Substitutions in an antibody Fv against a CoA-binding domain protein

The target is a CoA-binding domain-containing protein from Bacteroidota, and the sequence used may be just one domain of it. The site is mostly loops, with some flanking helix, and presents several arginines along with exposed main chain.

Target sequence: MKKTLVLGASENPTRVSYDAVRRLRAKGHEVLAVGLREANIFGVDIQKGQPQIEAVDTITLYLNPERQKEYYDYILGLQPKRIIFNPGTENFELLRMAKEKGIETEIACTLVMLSVGHY

Starting Fv sequence: VH: QVQLVQSGAEVKKPGSSVKVSCKASGYISPLLFINWVRQAPGQGLEYLGIIQIYYGIPNYNEKFKGRVTITADKSTSTAYMELSSLRSEDTAVYYCARQELYYYGSDSGLDVWGQGTMVTVSS VL: DVVMTQSPLSLPVTLGQPASISCRSSQSLLDMENINALYWFQQRPGQSPRRLIYQASNRASGVPDRFSGSGSGTDFTLKISRVEAEDVGVYYCMQDFTALPTFGQGTKLEIK

HC and LC mark residues of the binder's heavy and light chains, numbered sequentially along each chain. All structures and binding effects here are computed rather than measured, and may be mistaken.

In the starting model, CDR-H3 runs along target Thr14 to Val16, and CDR-L3 meets target Glu11, Asn12, Arg15, Leu36 and Arg37. CDR-L1 lies against target Asn64 and Arg67, with LC Met32 nestled among target Leu36, Leu63 and Tyr71. Each mutant is made from, and compared with, the best design so far, which we call the parent sequence.

1. Here LC Asn34Asp, in CDR-L1, is examined. Predicted binding to the target is greatly enhanced by it. The asparagine rests against target Asn64 and hydrogen-bonds to target Arg67, whereas the aspartate hydrogen-bonds to Asn64 and forms a salt bridge with Arg67. The two side chains are nearly the same shape, so the gain probably comes from setting a negative charge beside the guanidinium. That appears to outweigh the loss of a hydrogen bond from the LC Leu30 backbone to the same arginine. LC Asp34 is carried forward.

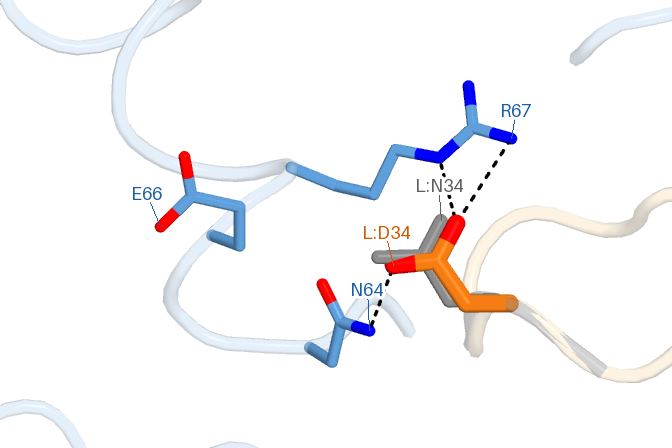
LC Asn34Asp beside target Asn64, Glu66 and Arg67, with the old side chain in gray, the new one in orange and target residues in blue. The close-ups each come from a single predicted structure, whose polar contacts are dashed; the text follows the consensus of the predictions, so the two can differ.

2. LC Glu33Asn, applied one position earlier in the loop, yields a binder predicted to be tighter. Both residues use their main chain to hydrogen-bond with target Asn64, but the asparagine side chain also bonds to that residue's backbone. A neutral amide, which can donate as well as accept, may suit this stretch of main chain better than a carboxylate. Elsewhere, HC Tyr55 settles against target Arg22, as it does in the starting model. This mutant becomes the parent sequence.

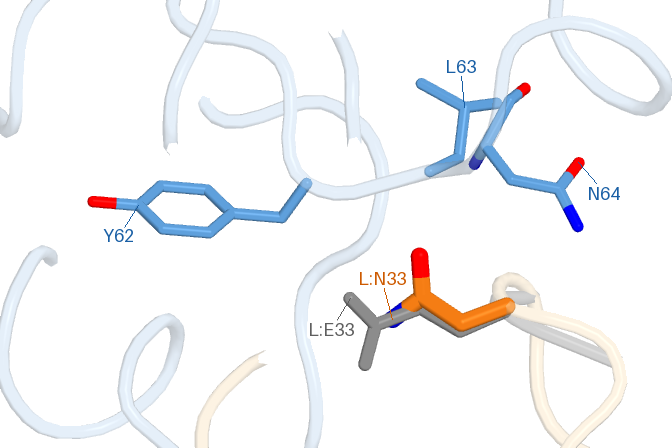
LC Glu33Asn with target Tyr62, Leu63 and Asn64.

3. As for LC Asn33Gln together with LC Ala37Trp, both in CDR-L1, the binder ends up with better predicted binding. Glutamine keeps the main-chain bond to target Asn64 but gives up the side-chain one. Tryptophan lies against target Arg15, which alanine only grazes, and an indole is generally a good partner for an arginine. Meanwhile HC Gln99 loses its hydrogen bond to target Thr14, and HC Tyr103 eases away from target Val16. This comparison cannot divide the credit between the substitutions, and both pass into the parent sequence.

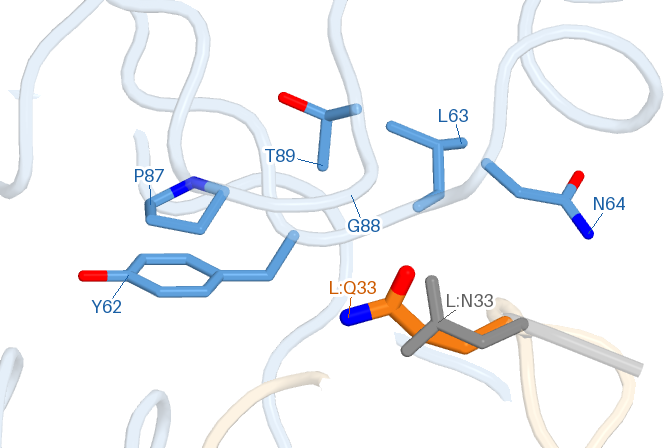
LC Asn33Gln with target Tyr62 to Asn64 and Pro87 to Thr89.

4. Here LC Ile35Val is examined, and computed binding is essentially unaffected. Although this position sits in CDR-L1 right next to LC Asp34, neither side chain makes lasting contact with the target, so trimming a methyl group presumably removes nothing the interface uses. The parent sequence keeps isoleucine.

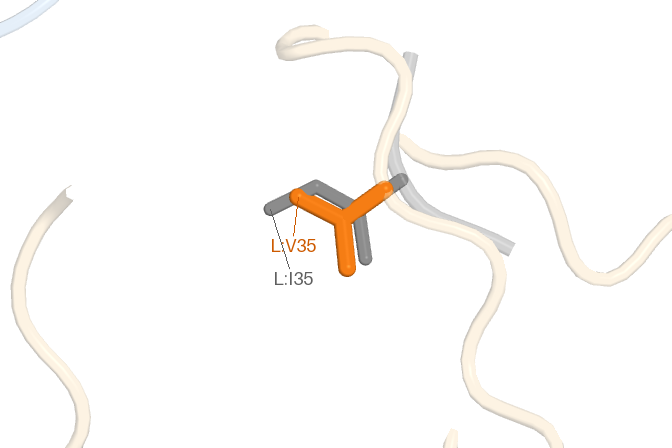
LC Ile35Val, with no target residue near enough to be drawn.

5. HC Tyr103His, applied to CDR-H3, yields a binder predicted to be about equivalent to the parent sequence. Either ring merely brushes target Val16, which suggests a peripheral position. The neighbouring HC Tyr102 loses its main-chain hydrogen bond to that valine, without evident cost. The substitution is not retained.

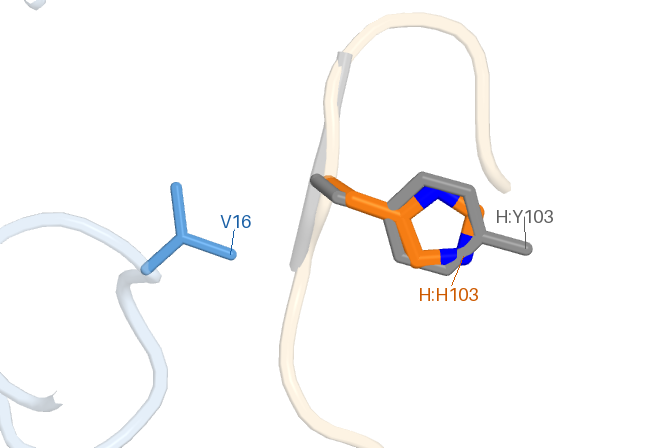
HC Tyr103His with target Val16.

6. As for HC Asn59Ile, in CDR-H2, the binder is expected to bind about as well as before. Isoleucine sits against target Pro13 just as asparagine does, and HC Ile50 now reaches the proline too. An aliphatic group is a reasonable match for a proline ring, but the extra nonpolar contact brings no clear advantage, and asparagine stays.

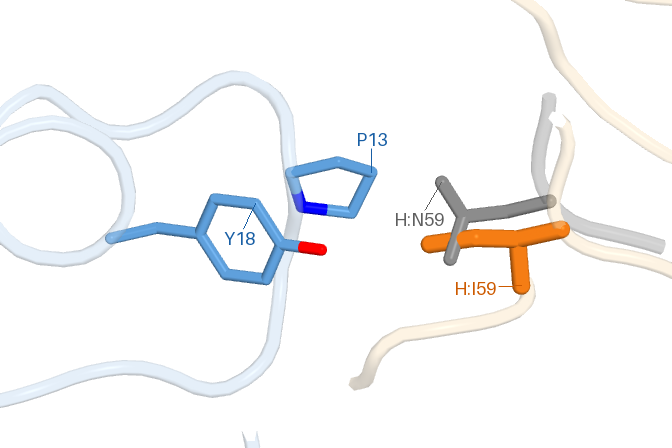
HC Asn59Ile with target Pro13 and Tyr18.

7. Here HC Tyr55Ser, also in CDR-H2, is examined. Modelled binding is little changed by it. The tyrosine leans on target Arg22, while serine is too short to hold any steady contact. That ring contact already comes and goes among the earlier models, so it probably contributes little. The parent sequence is unchanged.

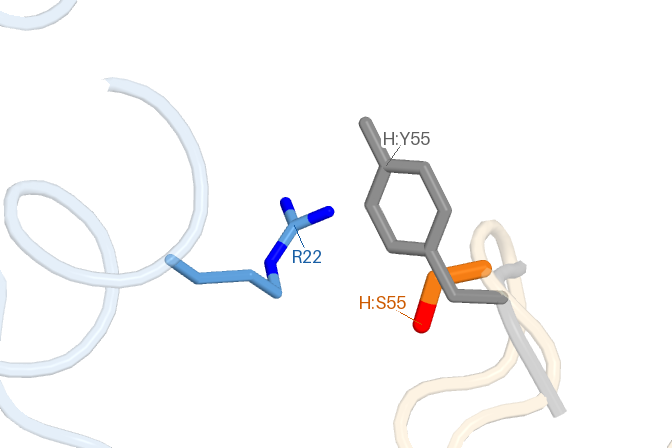
HC Tyr55Ser with target Arg22.

8. LC Phe97Leu, applied to CDR-L3, yields a binder computed to be on a par with the parent sequence. Phenylalanine covers target Leu36 and Arg37, and leucine reaches only the arginine. LC Gln27 and LC Thr98 lose their contacts with that arginine, and the LC Ala99 backbone lets go of target Glu11. In exchange, LC Met32 gains packing against target Gly8 and Arg67, and LC Asp34 against Arg67. These shifts may roughly cancel, and phenylalanine is kept.

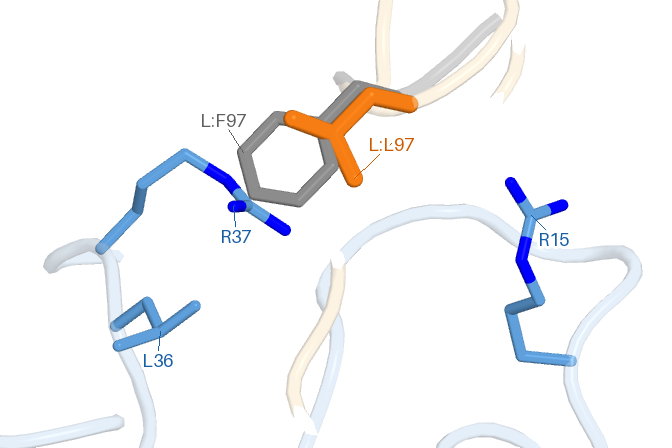
LC Phe97Leu with target Arg15, Leu36 and Arg37.

9. As for HC Asn59Trp, predicted binding ends up about where it was. The much larger indole rests on target Pro13 and finds no new partner. With asparagine, isoleucine and tryptophan all faring alike, this position seems to have room to spare and little preference in chemistry. The parent sequence stands.

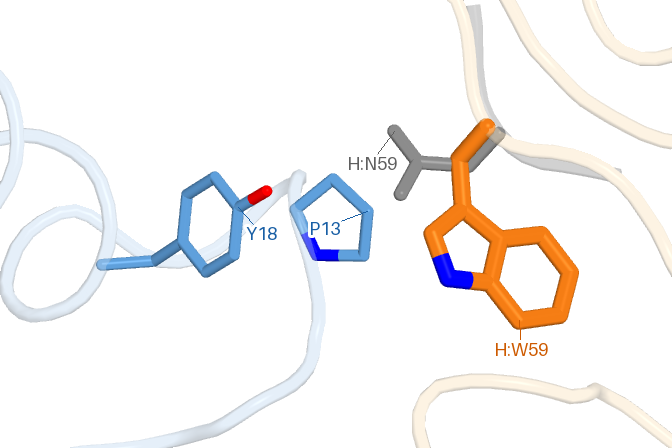
HC Asn59Trp with target Pro13 and Tyr18.

10. Here LC Gln33Asn is examined, with LC Trp37 now in place. Predicted binding is diminished by it. Asparagine keeps the main-chain bond to target Asn64, adds side-chain bonds to the backbone of target Tyr62 and Asn64, and touches target Leu63. Its neighbours, however, lose main-chain bonds: LC Asp31 to target Arg67, and LC Met32 to target Asn64. Further off, HC Tyr104 trades target Pro87 for Asn64, and HC Tyr103 regains target Val16. The shorter amide may make its own bonds at the expense of the loop's overall fit. Glutamine stays, and its advantage here suggests that it contributes to the gain in mutant 3.

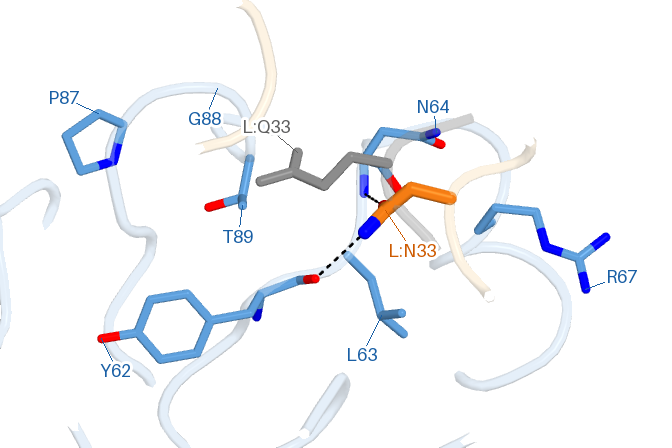
LC Gln33Asn with target Tyr62 to Asn64, Arg67 and Pro87 to Thr89.

11. LC Asp34Asn and LC Trp37Ala, applied together, yield a binder predicted to be far looser. The salt bridge to target Arg67 gives way to a neutral hydrogen bond and packing, the bond to target Asn64 becomes a simple contact, and alanine scarcely reaches target Arg15. HC Leu101 and HC Tyr104 also slip off target Arg15 and Pro87, respectively. Some starting contacts return, including the bond from HC Gln99 to target Thr14, but do not make up the difference. Given mutant 1, the lost charge is probably a major cause, while the tryptophan's share cannot be separated. Neither substitution is kept.

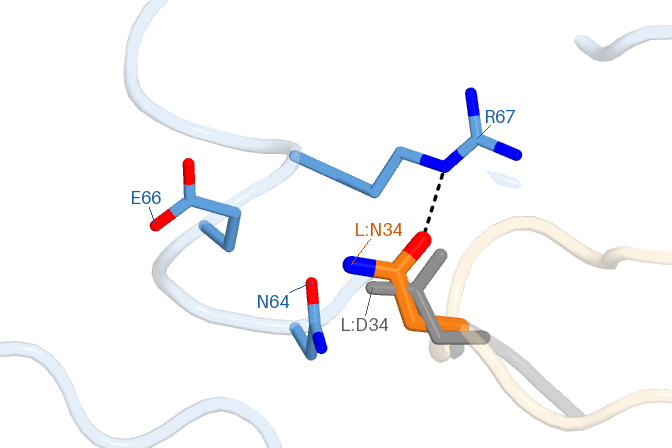
LC Asp34Asn with target Asn64, Glu66 and Arg67.

12. As for LC Gln33Val, the binder ends up binding worse in the prediction. Valine preserves the main-chain bond to target Asn64 and adds contact with target Leu63, so the contacts do not explain the decline. A β-branched, nonpolar residue may simply be a poor fit beside this polar backbone. The parent sequence retains glutamine.

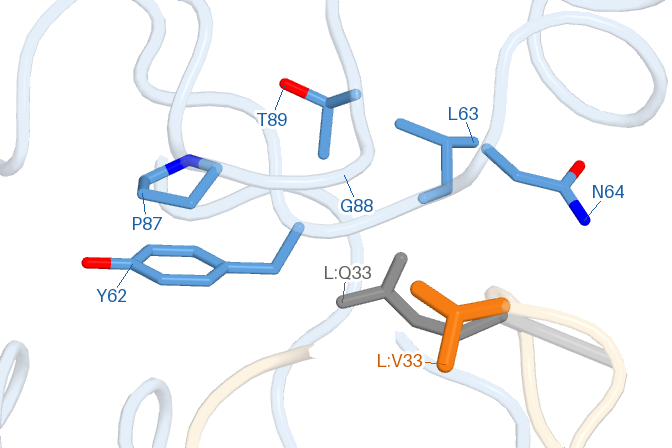
LC Gln33Val with target Tyr62 to Asn64 and Pro87 to Thr89.

13. Here HC Tyr54Asp, in CDR-H2, is examined, and expected binding is much the same. Neither residue engages the target steadily. Even at an arginine-rich site, an added carboxylate seems to offer nothing without a partner in reach. Tyrosine remains.

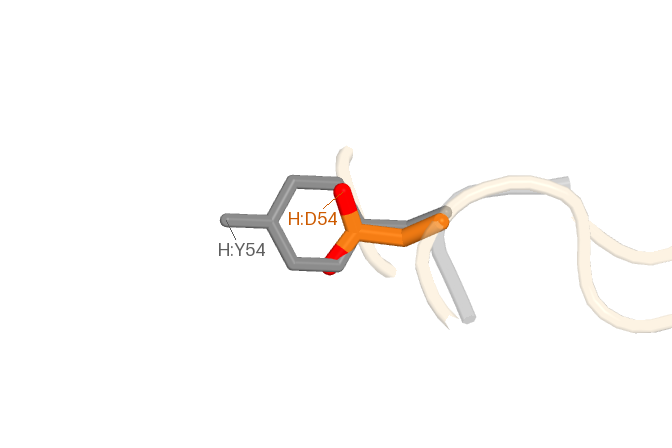
HC Tyr54Asp, with no target residue near enough to be drawn.

14. LC Ala99Ser, applied to CDR-L3, yields a binder modelled as roughly equal to the parent sequence. Serine keeps alanine's packing and main-chain bond to target Glu11, and its hydroxyl adds a hydrogen bond to the same glutamate. That bond may only replace those the groups would otherwise make with water. The substitution is not carried forward.

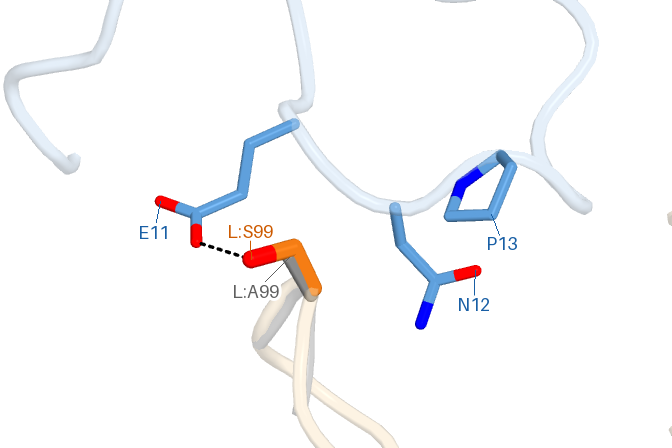
LC Ala99Ser with target Glu11, Asn12 and Pro13.

15. As for LC Ala99His, the binder is predicted to bind about as well as before. Like serine, histidine adds a side-chain hydrogen bond to target Glu11 while preserving the existing contacts. Whatever this position contributes probably comes through features that all three residues share, such as the main-chain bond. Alanine stays.

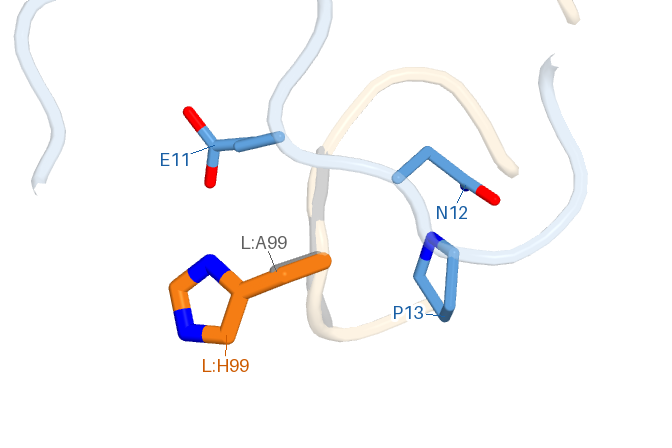
LC Ala99His with target Glu11, Asn12 and Pro13.

The best design overall is mutant 3, which differs from the start by LC Glu33Gln, LC Asn34Asp and LC Ala37Trp, all in CDR-L1. It is predicted to bind far better than the starting Fv, and its interface is modelled with confidence.

Final Fv sequence: VH: QVQLVQSGAEVKKPGSSVKVSCKASGYISPLLFINWVRQAPGQGLEYLGIIQIYYGIPNYNEKFKGRVTITADKSTSTAYMELSSLRSEDTAVYYCARQELYYYGSDSGLDVWGQGTMVTVSS VL: DVVMTQSPLSLPVTLGQPASISCRSSQSLLDMQDINWLYWFQQRPGQSPRRLIYQASNRASGVPDRFSGSGSGTDFTLKISRVEAEDVGVYYCMQDFTALPTFGQGTKLEIK

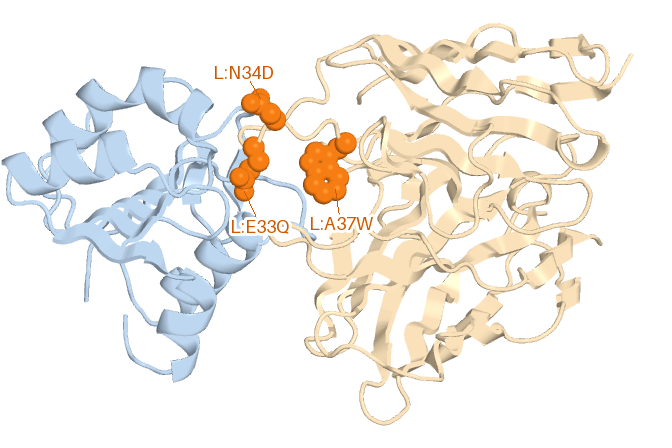
The whole final complex, with the target in pale blue, the binder in pale orange and the side chains that differ from the start as orange spheres.

What the predictions favor most clearly is a CDR-L1 fitted to target Asn64 and Arg67. That means aspartate at LC 34 for the salt bridge, and a neutral amide at LC 33, preferably glutamine. Tryptophan at LC 37, against target Arg15, belongs to the favored combination, though it is never tested alone.

The modelled interface also rests on the hydrophobic LC Met32, the salt bridge from LC Asp96 to target Arg15, the main-chain pairing of HC Tyr102 with target Thr14 and Val16, and the nonpolar HC Phe33 and HC Leu101 along target Pro13 to Val16. None of these is varied, so their importance is inferred from structure. HC 54, 55, 59 and 103 and LC 35, 97 and 99 tolerate the substitutions tried, without clear benefit.

The predictions argue against neutralizing LC 34, and against glutamate or valine at LC 33. They also give no reason to pursue extra side-chain contacts for their own sake, least of all where these come with the loss of main-chain bonds between CDR-L1 and the target.